Designing a minibinder for a winged helix-turn-helix transcriptional regulator

The target is a winged helix-turn-helix transcriptional regulator from a Chloroflexota bacterium.

Target sequence: MILRARRSVIRGDRPRRPTRRQAPTTRFGDASLAPSPAHIRSTIAAVVDQPDELRSIRVVHKALADVNRLRIVQRLAEGEATVSELIDRIGLSQPLVSWHLGRLRTAGLIHTRRVGRETVSRLLPEAFRAFAEYERKVLGLERREQAAS

Starting binder, the first baseline: RRRRRRGGDDDADEERALEQMLEVLSAFADSQAGDDDEEEQERDLEQHLDFMLEQFSPREIERAYRVVRRHARDPEMREMLPILERLRRRARR

Structure prediction before any mutation:
């Protein structure tokens, strides 16, 4: 039975290569707004000098890059839940639900506590708001807005 | 020596554990797809190995390894082998 259920069926397709257009090719190459070369270097150096912050952003994005984890987040937005309630709602096995909760907890998006014999999980909405601000700051989106003013 | 009692429950439990282990391995492999940060991948793998050792016994891990190796023609099964090999080594310690 398990061997008939290919992983791609369970998780969707095998990972696609990122057919990236790489990078900031975009209309963001709008050179008409180009700052001085020294300003460009300073901005890039600031971002490059903070690699742990970029990895922290990536951890959160990876925690949310799974449809089942997004479904868990949706359920926790309705109120806290036990693992048993999440199993019933999402339809995954206990180890898999627990693994997904671990990924969300490590990313700082949920909090867990024990109540009796169960673990109860609760969404941290403040973490989502703080992450949105943190991401904009680390990626330089706020400096871009200030420069435009 | 296989004693055969009312072993239907034991066989069903073992099959359920195998199924659950493969599901978790598949979810982990999926989470690593397209990741090019080797340090983060290694940290994620170490956490995953610790999680698996908490959830599954050495016997269950060994059985999953044999099943996956037997079906290594399937690329998704083959992808799990390195993880299961590391699990086997840690389970013996």
């Amino acid at each position: 039975m398990i061997l008939r259920a290919r992983r791609s069926v369970i998780r969707g397709d095998r990972p696609r290569r990122p057919t990236r257009r790489q990078a900031p090719t975009t209309r963001f190459g709008d050179a008409s707004l180009a700052p001085s070369p020294a300003h460009i270097r300073s901005t890039i150096a600031a971002v490059v000098d903070q690699p742990d912050e970029l990895r922290s952003i990536r951890v959160v994005h990876k925690a949310l890059a799974d449809v089942n984890r997004l479904r868990i987040v949706q359920r926790l937005a309705e109120g806290e839940a036990t693992v048993s309630e999440l199993i019933d709602r999402i339809g995954l096995s206990q180890p898999l639900v627990s693994w997904h909760l671990g990924r969300l907890r490590t990313a700082g998006l949920i909090h867990t506590r024990r109540v009796g014999r169960e673990t109860v999980s609760r969404l941290l909405p403040e973490a989502f708001r703080a992450f949105a601000e943190y991401e904009r700051k680390v990626l330089g989106l706020e400096r871009r807005e200030q420069a435009a003013s | 020596r296989r004693r055969r009692r009312r072993g239907g429950d034991d066989d069903a439990d073992e099959e359920r554990a195998l199924e659950q282990m493969l599901e978790v391995l598949s979810a982990f492999a999926d989470s690593q797809a397209g990741d090019d940060d080797e340090e983060e991948q290694e940290r994620d793998l170490e956490q995953h190995l610790d999680f698996m050792l908490e959830q599954f016994s050495p016997r269950e891990i060994e059985r999953a390894y044999r099943v996956v190796r037997r079906h290594a023609r399937d690329p998704e099964m083959r992808e799990m082998l390195p993880i299961l090999e590391r699990l086997r080594r840690r389970a013996r310690r």

Every structure and outcome here is a computed prediction, not a laboratory measurement.

If the binder carries D37Y, E39D and Q55S, does its predicted binding get stronger?

Result: No, it stays about the same, and the baseline stands. Binder loop residue 37 trades its salt bridge with target Arg55 for packing against Arg55 and Arg58. The binder's Asp39 and Glu40 now pair with Arg55, perhaps compensating, while Glu40 loses its bridge to target Lys62.

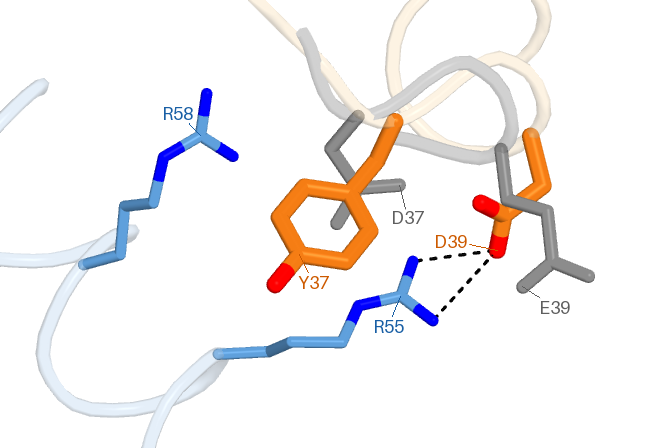
D37Y and E39D beside target Arg55 and Arg58, with old side chains gray, new ones orange and target residues blue. These views use one predicted model apiece and draw its polar contacts as dashes; the text counts only contacts that most of the models share.

Is the design with Q20L and V67T predicted to bind worse than the baseline?

Result: Yes, far worse, with no reliable placement on the target. Gln20, in the binder's first helix, rests against target Ser93 and Pro95, whereas binder Val67 makes no lasting contact. Losing the polar tip at 20 may matter, though neither mutation is tested alone.

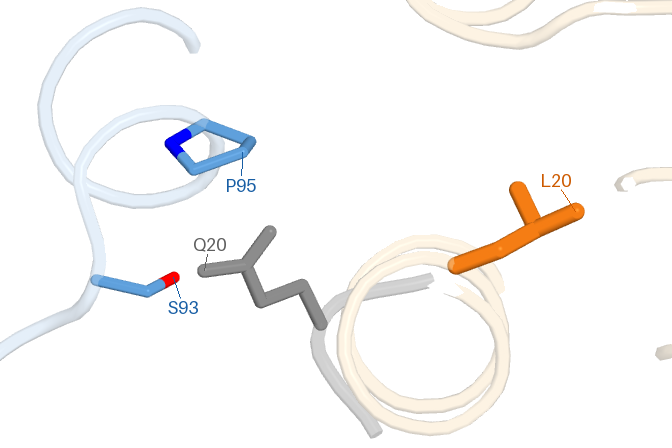
Q20L with target Ser93 and Pro95.

Do E19R and E76Q weaken or strengthen the modelled grip?

Result: Neither, it is essentially unchanged. Binder position 19 stays clear of the target, and 76 loses only a glancing contact with target Arg6. Both seem peripheral, and the baseline stays.

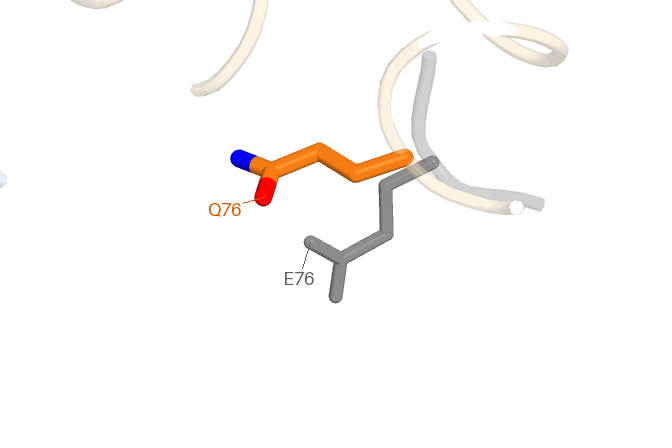
E76Q, with no target residue near enough to draw.

Would S26H, D37E and E79W strengthen predicted binding?

Result: No, it weakens instead. Binder Glu37 keeps the salt bridge to target Arg55 and adds Arg58, His26 grazes target Ile10, and Trp79 finds no steady partner. The binder shifts, however, and its His48 loses a hydrogen bond to target Trp99, which may outweigh the gain.

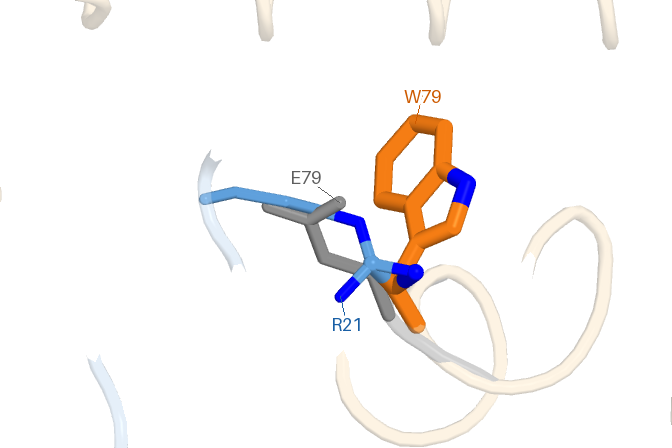
E79W with target Arg21.

Is the design with Q20E and F51V a poorer predicted binder than the baseline?

Result: Yes, much poorer, and its position becomes uncertain. In the baseline, Phe51 of the binder's second helix lies against target Pro95, Ser98 and Trp99. Valine is probably too short to cover that patch, although Q20E also alters a residue touching Pro95.

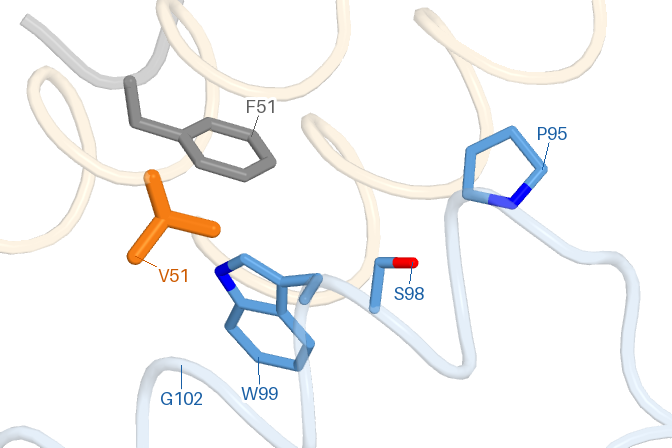
F51V with target Pro95, Ser98, Trp99 and Gly102.

What do L18M, Q32N and H48S do to the modelled grip?

Result: It barely changes, so the baseline remains. Binder Ser48 hydrogen-bonds to target Trp99 as histidine does, suggesting that a ring is optional here. Binder Asn32 still just brushes target Lys62, Met18 has no steady contact, and Asp44 gains a salt bridge to target Arg103.

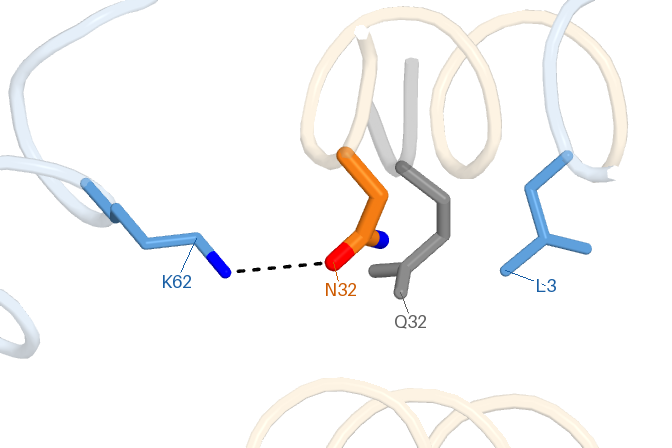
Q32N with target Leu3 and Lys62.

If the binder carries S31E and E79Y, is it expected to bind more strongly?

Result: Yes, and this design becomes the baseline. Ser31, in the binder's first helix, offers one hydrogen bond to target Arg103. In a different binding pose, the longer, negatively charged Glu31 forms salt bridges with target Arg69 and Arg103 and hydrogen-bonds to Trp99. Binder position 79 has no steady contact before or after, so Glu31 is the likelier contributor, though it is not tested separately.

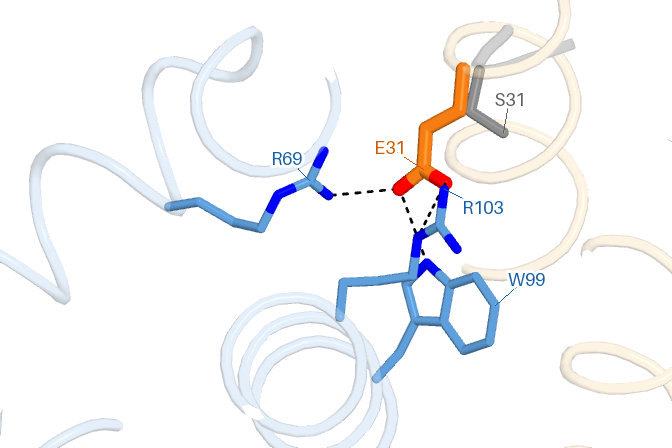
S31E with target Arg69, Trp99 and Arg103.

Does the design with E38K, Q41Y and F51Y fall below the baseline in predicted binding?

Result: Yes, far below. Binder Tyr51 still meets target Trp99, but hydrogen-bonds to the Pro95 backbone in place of packing against Pro95 and Ser98. Binder Val24 and Phe28 come away from target Leu96 and Trp99, respectively, and Glu40 loses target Lys62. With binder positions 38 and 41 making no steady contact, the added hydroxyl may be unsettling the hydrophobic fit.

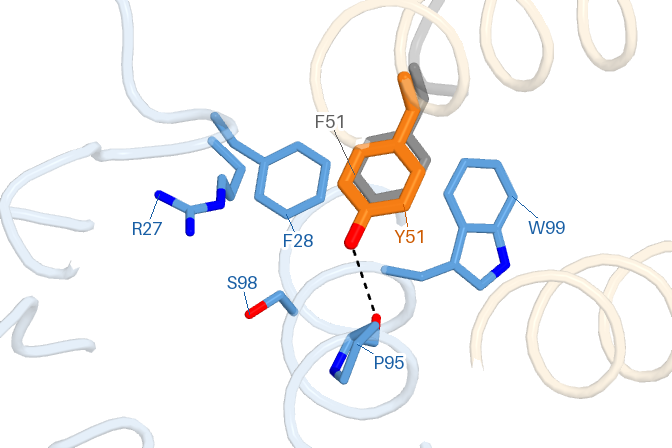
F51Y with target Arg27, Phe28, Pro95, Ser98 and Trp99.

Do Q32E, E39A and Q47E loosen or tighten the computed grip?

Result: They loosen it. Binder Glu32 gains a salt bridge to target Lys62. But where binder Gln47 packs against target Trp99 and hydrogen-bonds to Arg103 and Thr106, Glu47 holds only Thr106. The neutral amide may suit the edge of the tryptophan better than a charge does.

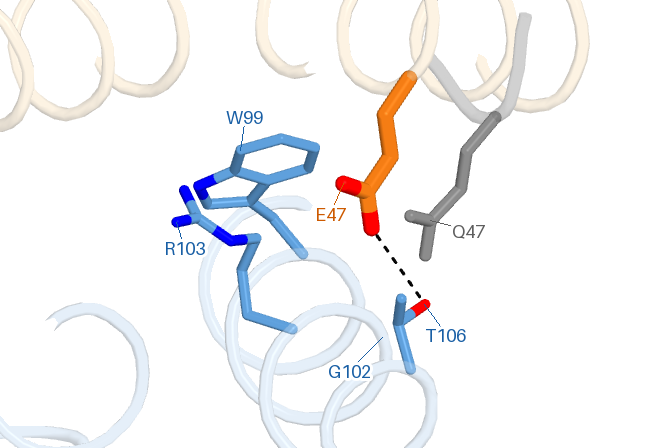
Q47E with target Trp99, Gly102, Arg103 and Thr106.

Would F28W, D37E and Q55N improve predicted binding?

Result: No, it weakens sharply, and no dependable pose emerges. In the baseline, binder Phe28 leans on target Trp99 and Asp37 pairs with target Arg55, while Gln55 hardly reaches the target. A bulkier ring at 28 could crowd the interface, but the cause is unresolved.

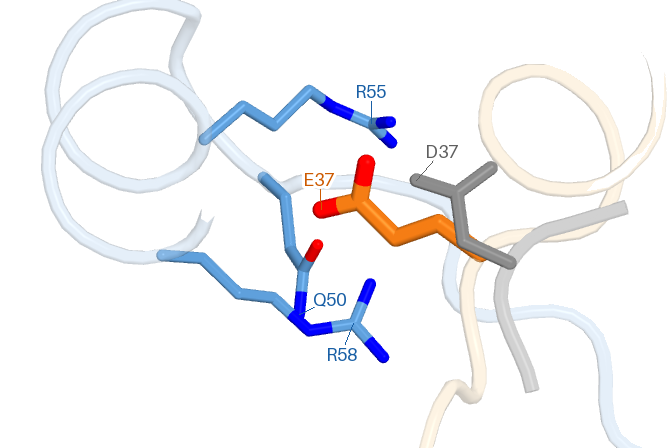
D37E with target Gln50, Arg55 and Arg58.

Is the design with Q20F and D36T expected to bind worse than the baseline?

Result: Yes, far worse. Binder Phe20 keeps target Pro95 but loses Ser93, and position 36 only skims target Arg58 either way. Binder Val24 and Phe56 lose target Leu96 and Pro95, respectively, although Gln47 gains packing on target Thr106. As with leucine, a hydrophobic residue at 20 seems ill suited beside the serine.

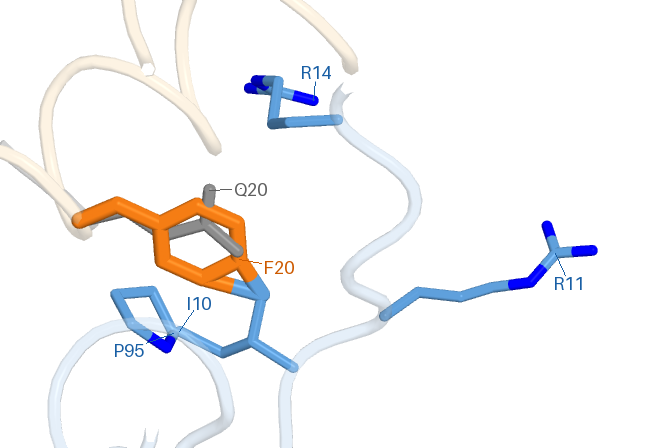
Q20F with target Ile10, Arg11, Arg14 and Pro95.

How do S26A, D30R and F51S affect the modelled grip?

Result: They weaken it greatly. Binder Ser51 scarcely reaches the patch that phenylalanine covers, and Arg30 gives up the aspartate's salt bridge to target Arg14. At target Trp99, binder Ala27 gains packing while Gln47 loses it. Both the missing ring and the reversed charge plausibly cost something.

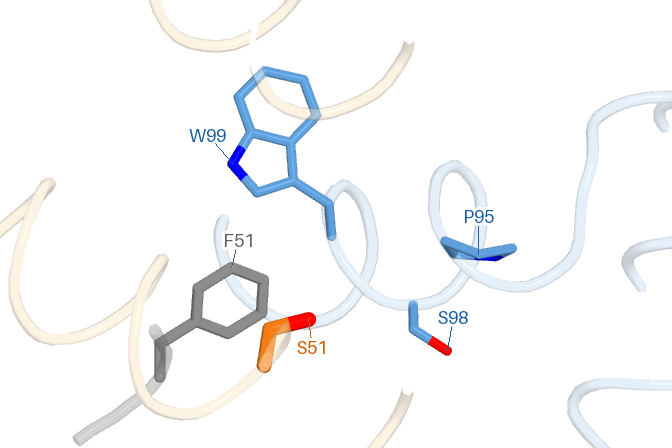
F51S with target Pro95, Ser98 and Trp99.

If the binder carries V24L and D37N, does predicted binding get stronger?

Result: No, it gets far weaker. Leu24, in the binder's first helix, touches target Pro95, Leu96 and Trp99 just as valine does, yet binder Phe28 and Gln47 lose their packing on Trp99, so the extra bulk may push them away. Neutral binder Asn37 cannot keep the salt bridge to target Arg55, and Asp44 loses its bridge to target Arg103.

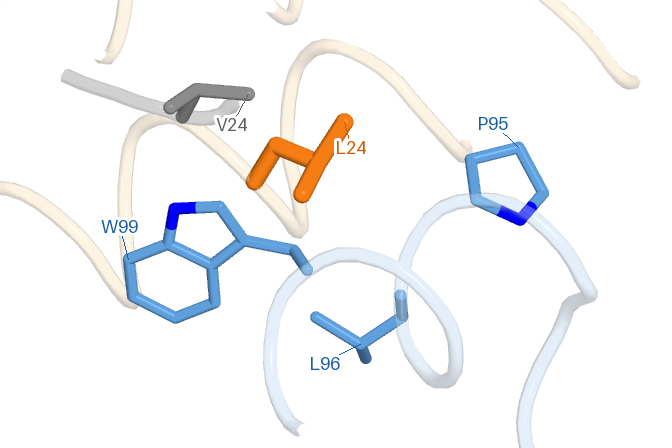
V24L with target Pro95, Leu96 and Trp99.

Is the design with L22F, E23Q and D37G worse than the baseline in predicted binding?

Result: Yes, much worse, and it cannot be placed with confidence. The mutations remove two binder carboxylates: Glu23, which hydrogen-bonds to target Ser93, and Asp37, which pairs with target Arg55. Less negative charge may suit this arginine-rich target poorly.

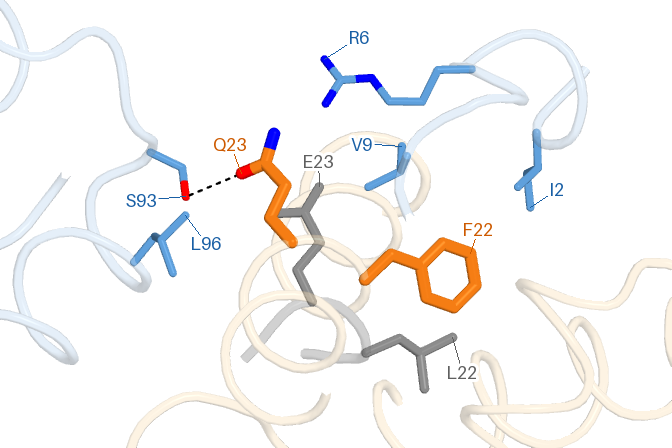
E23Q and L22F with target Ile2, Arg6, Val9, Ser93 and Leu96.

Do A29V, D37E and F56Q weaken or strengthen the computed grip?

Result: They weaken it severely, leaving the pose uncertain. In the baseline, binder loop residue Phe56 packs against target Pro95, and polar glutamine is probably a poor substitute. D37E may contribute too, since every design carrying it does worse.

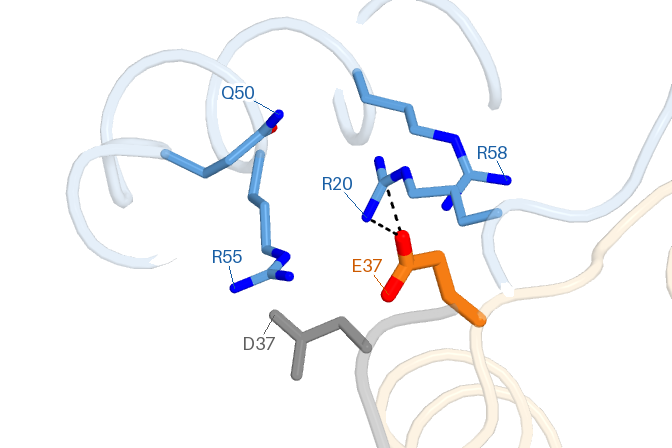
D37E with target Arg20, Gln50, Arg55 and Arg58.

Would E23R, A27G and D30E make predicted binding stronger?

Result: No, far weaker, with no trustworthy pose. Binder Arg23 puts a positive charge where glutamate accepts a hydrogen bond from target Ser93, and Gly27 may loosen the first helix. Binder Glu30 retains the charge that pairs with target Arg14, but the three effects cannot be separated.

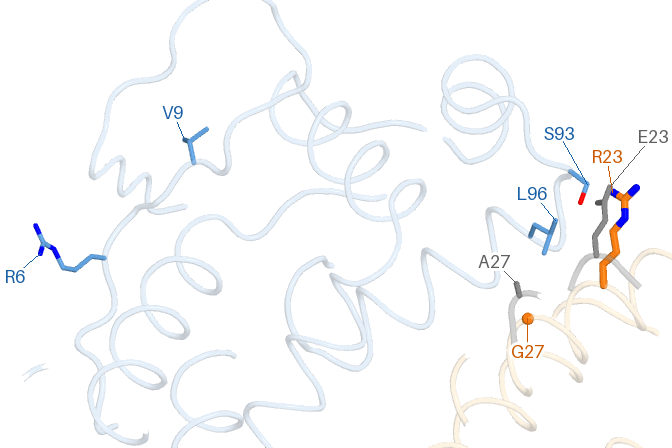
E23R and A27G with target Arg6, Val9, Ser93 and Leu96.

Is the design with R5S, Q20E and H48F predicted to bind worse than the baseline?

Result: No, it is better, and becomes the baseline. Binder Glu20 still packs against target Ser93 and Pro95, Phe48 takes over histidine's packing on target Trp99, and position 5 has no steady contact. These unchanged partners do not explain the gain, though a more negative binder and a more hydrophobic ring could help. Since Q20E is tolerated here, F51V looks the likelier cause of their earlier joint setback.

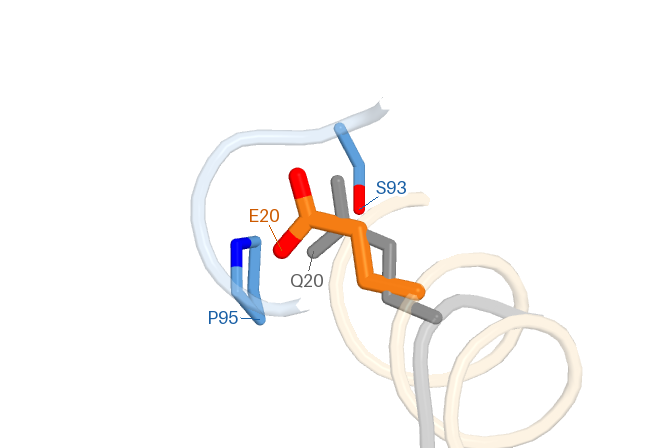
Q20E with target Ser93 and Pro95.

This design is the best overall. It carries R5S, Q20E, S31E, H48F and E79Y, has a confidently modelled interface, and is predicted to bind far better than the start.

Final binder: RRRRSRGGDDDADEERALEEMLEVLSAFADEQAGDDDEEEQERDLEQFLDFMLEQFSPREIERAYRVVRRHARDPEMRYMLPILERLRRRARR

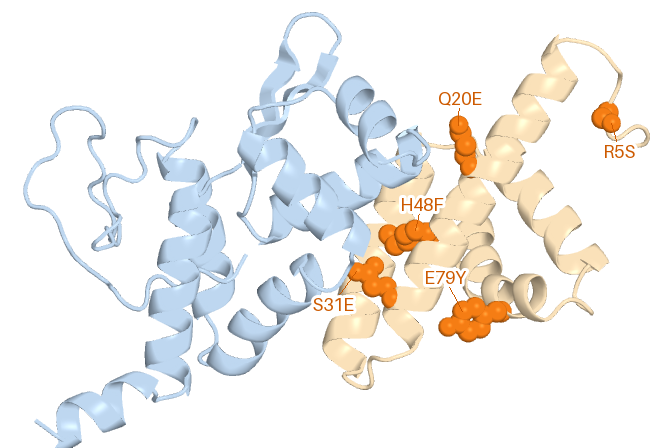
The final complex, with the target pale blue, the binder pale orange and side chains that differ from the start as orange spheres.

The predictions favor close hydrophobic packing around target Pro95, Leu96 and Trp99, supplied by binder Val24 and phenylalanines at 28, 51 and 56. Position 48 accepts phenylalanine but tolerates serine. Polar binder residues border this patch: glutamine or glutamate at 20 and glutamate at 23 beside target Ser93, and glutamine at 47 between target Trp99 and Thr106.

They also favor acidic side chains facing the target's positive charges. Binder Glu31 pairs with target Arg69 and Arg103, while binder Asp35, Asp37, Glu39, Glu40 and Asp44 share target Arg55, Arg58, Lys62 and Arg103.

Because mutations come in groups, the cautions are inferences. The predictions argue against replacing binder Phe51 or Phe56, enlarging 24 or 28, making 20 hydrophobic, removing the charge at 23, or gaining a salt bridge at the expense of contacts with target Trp99.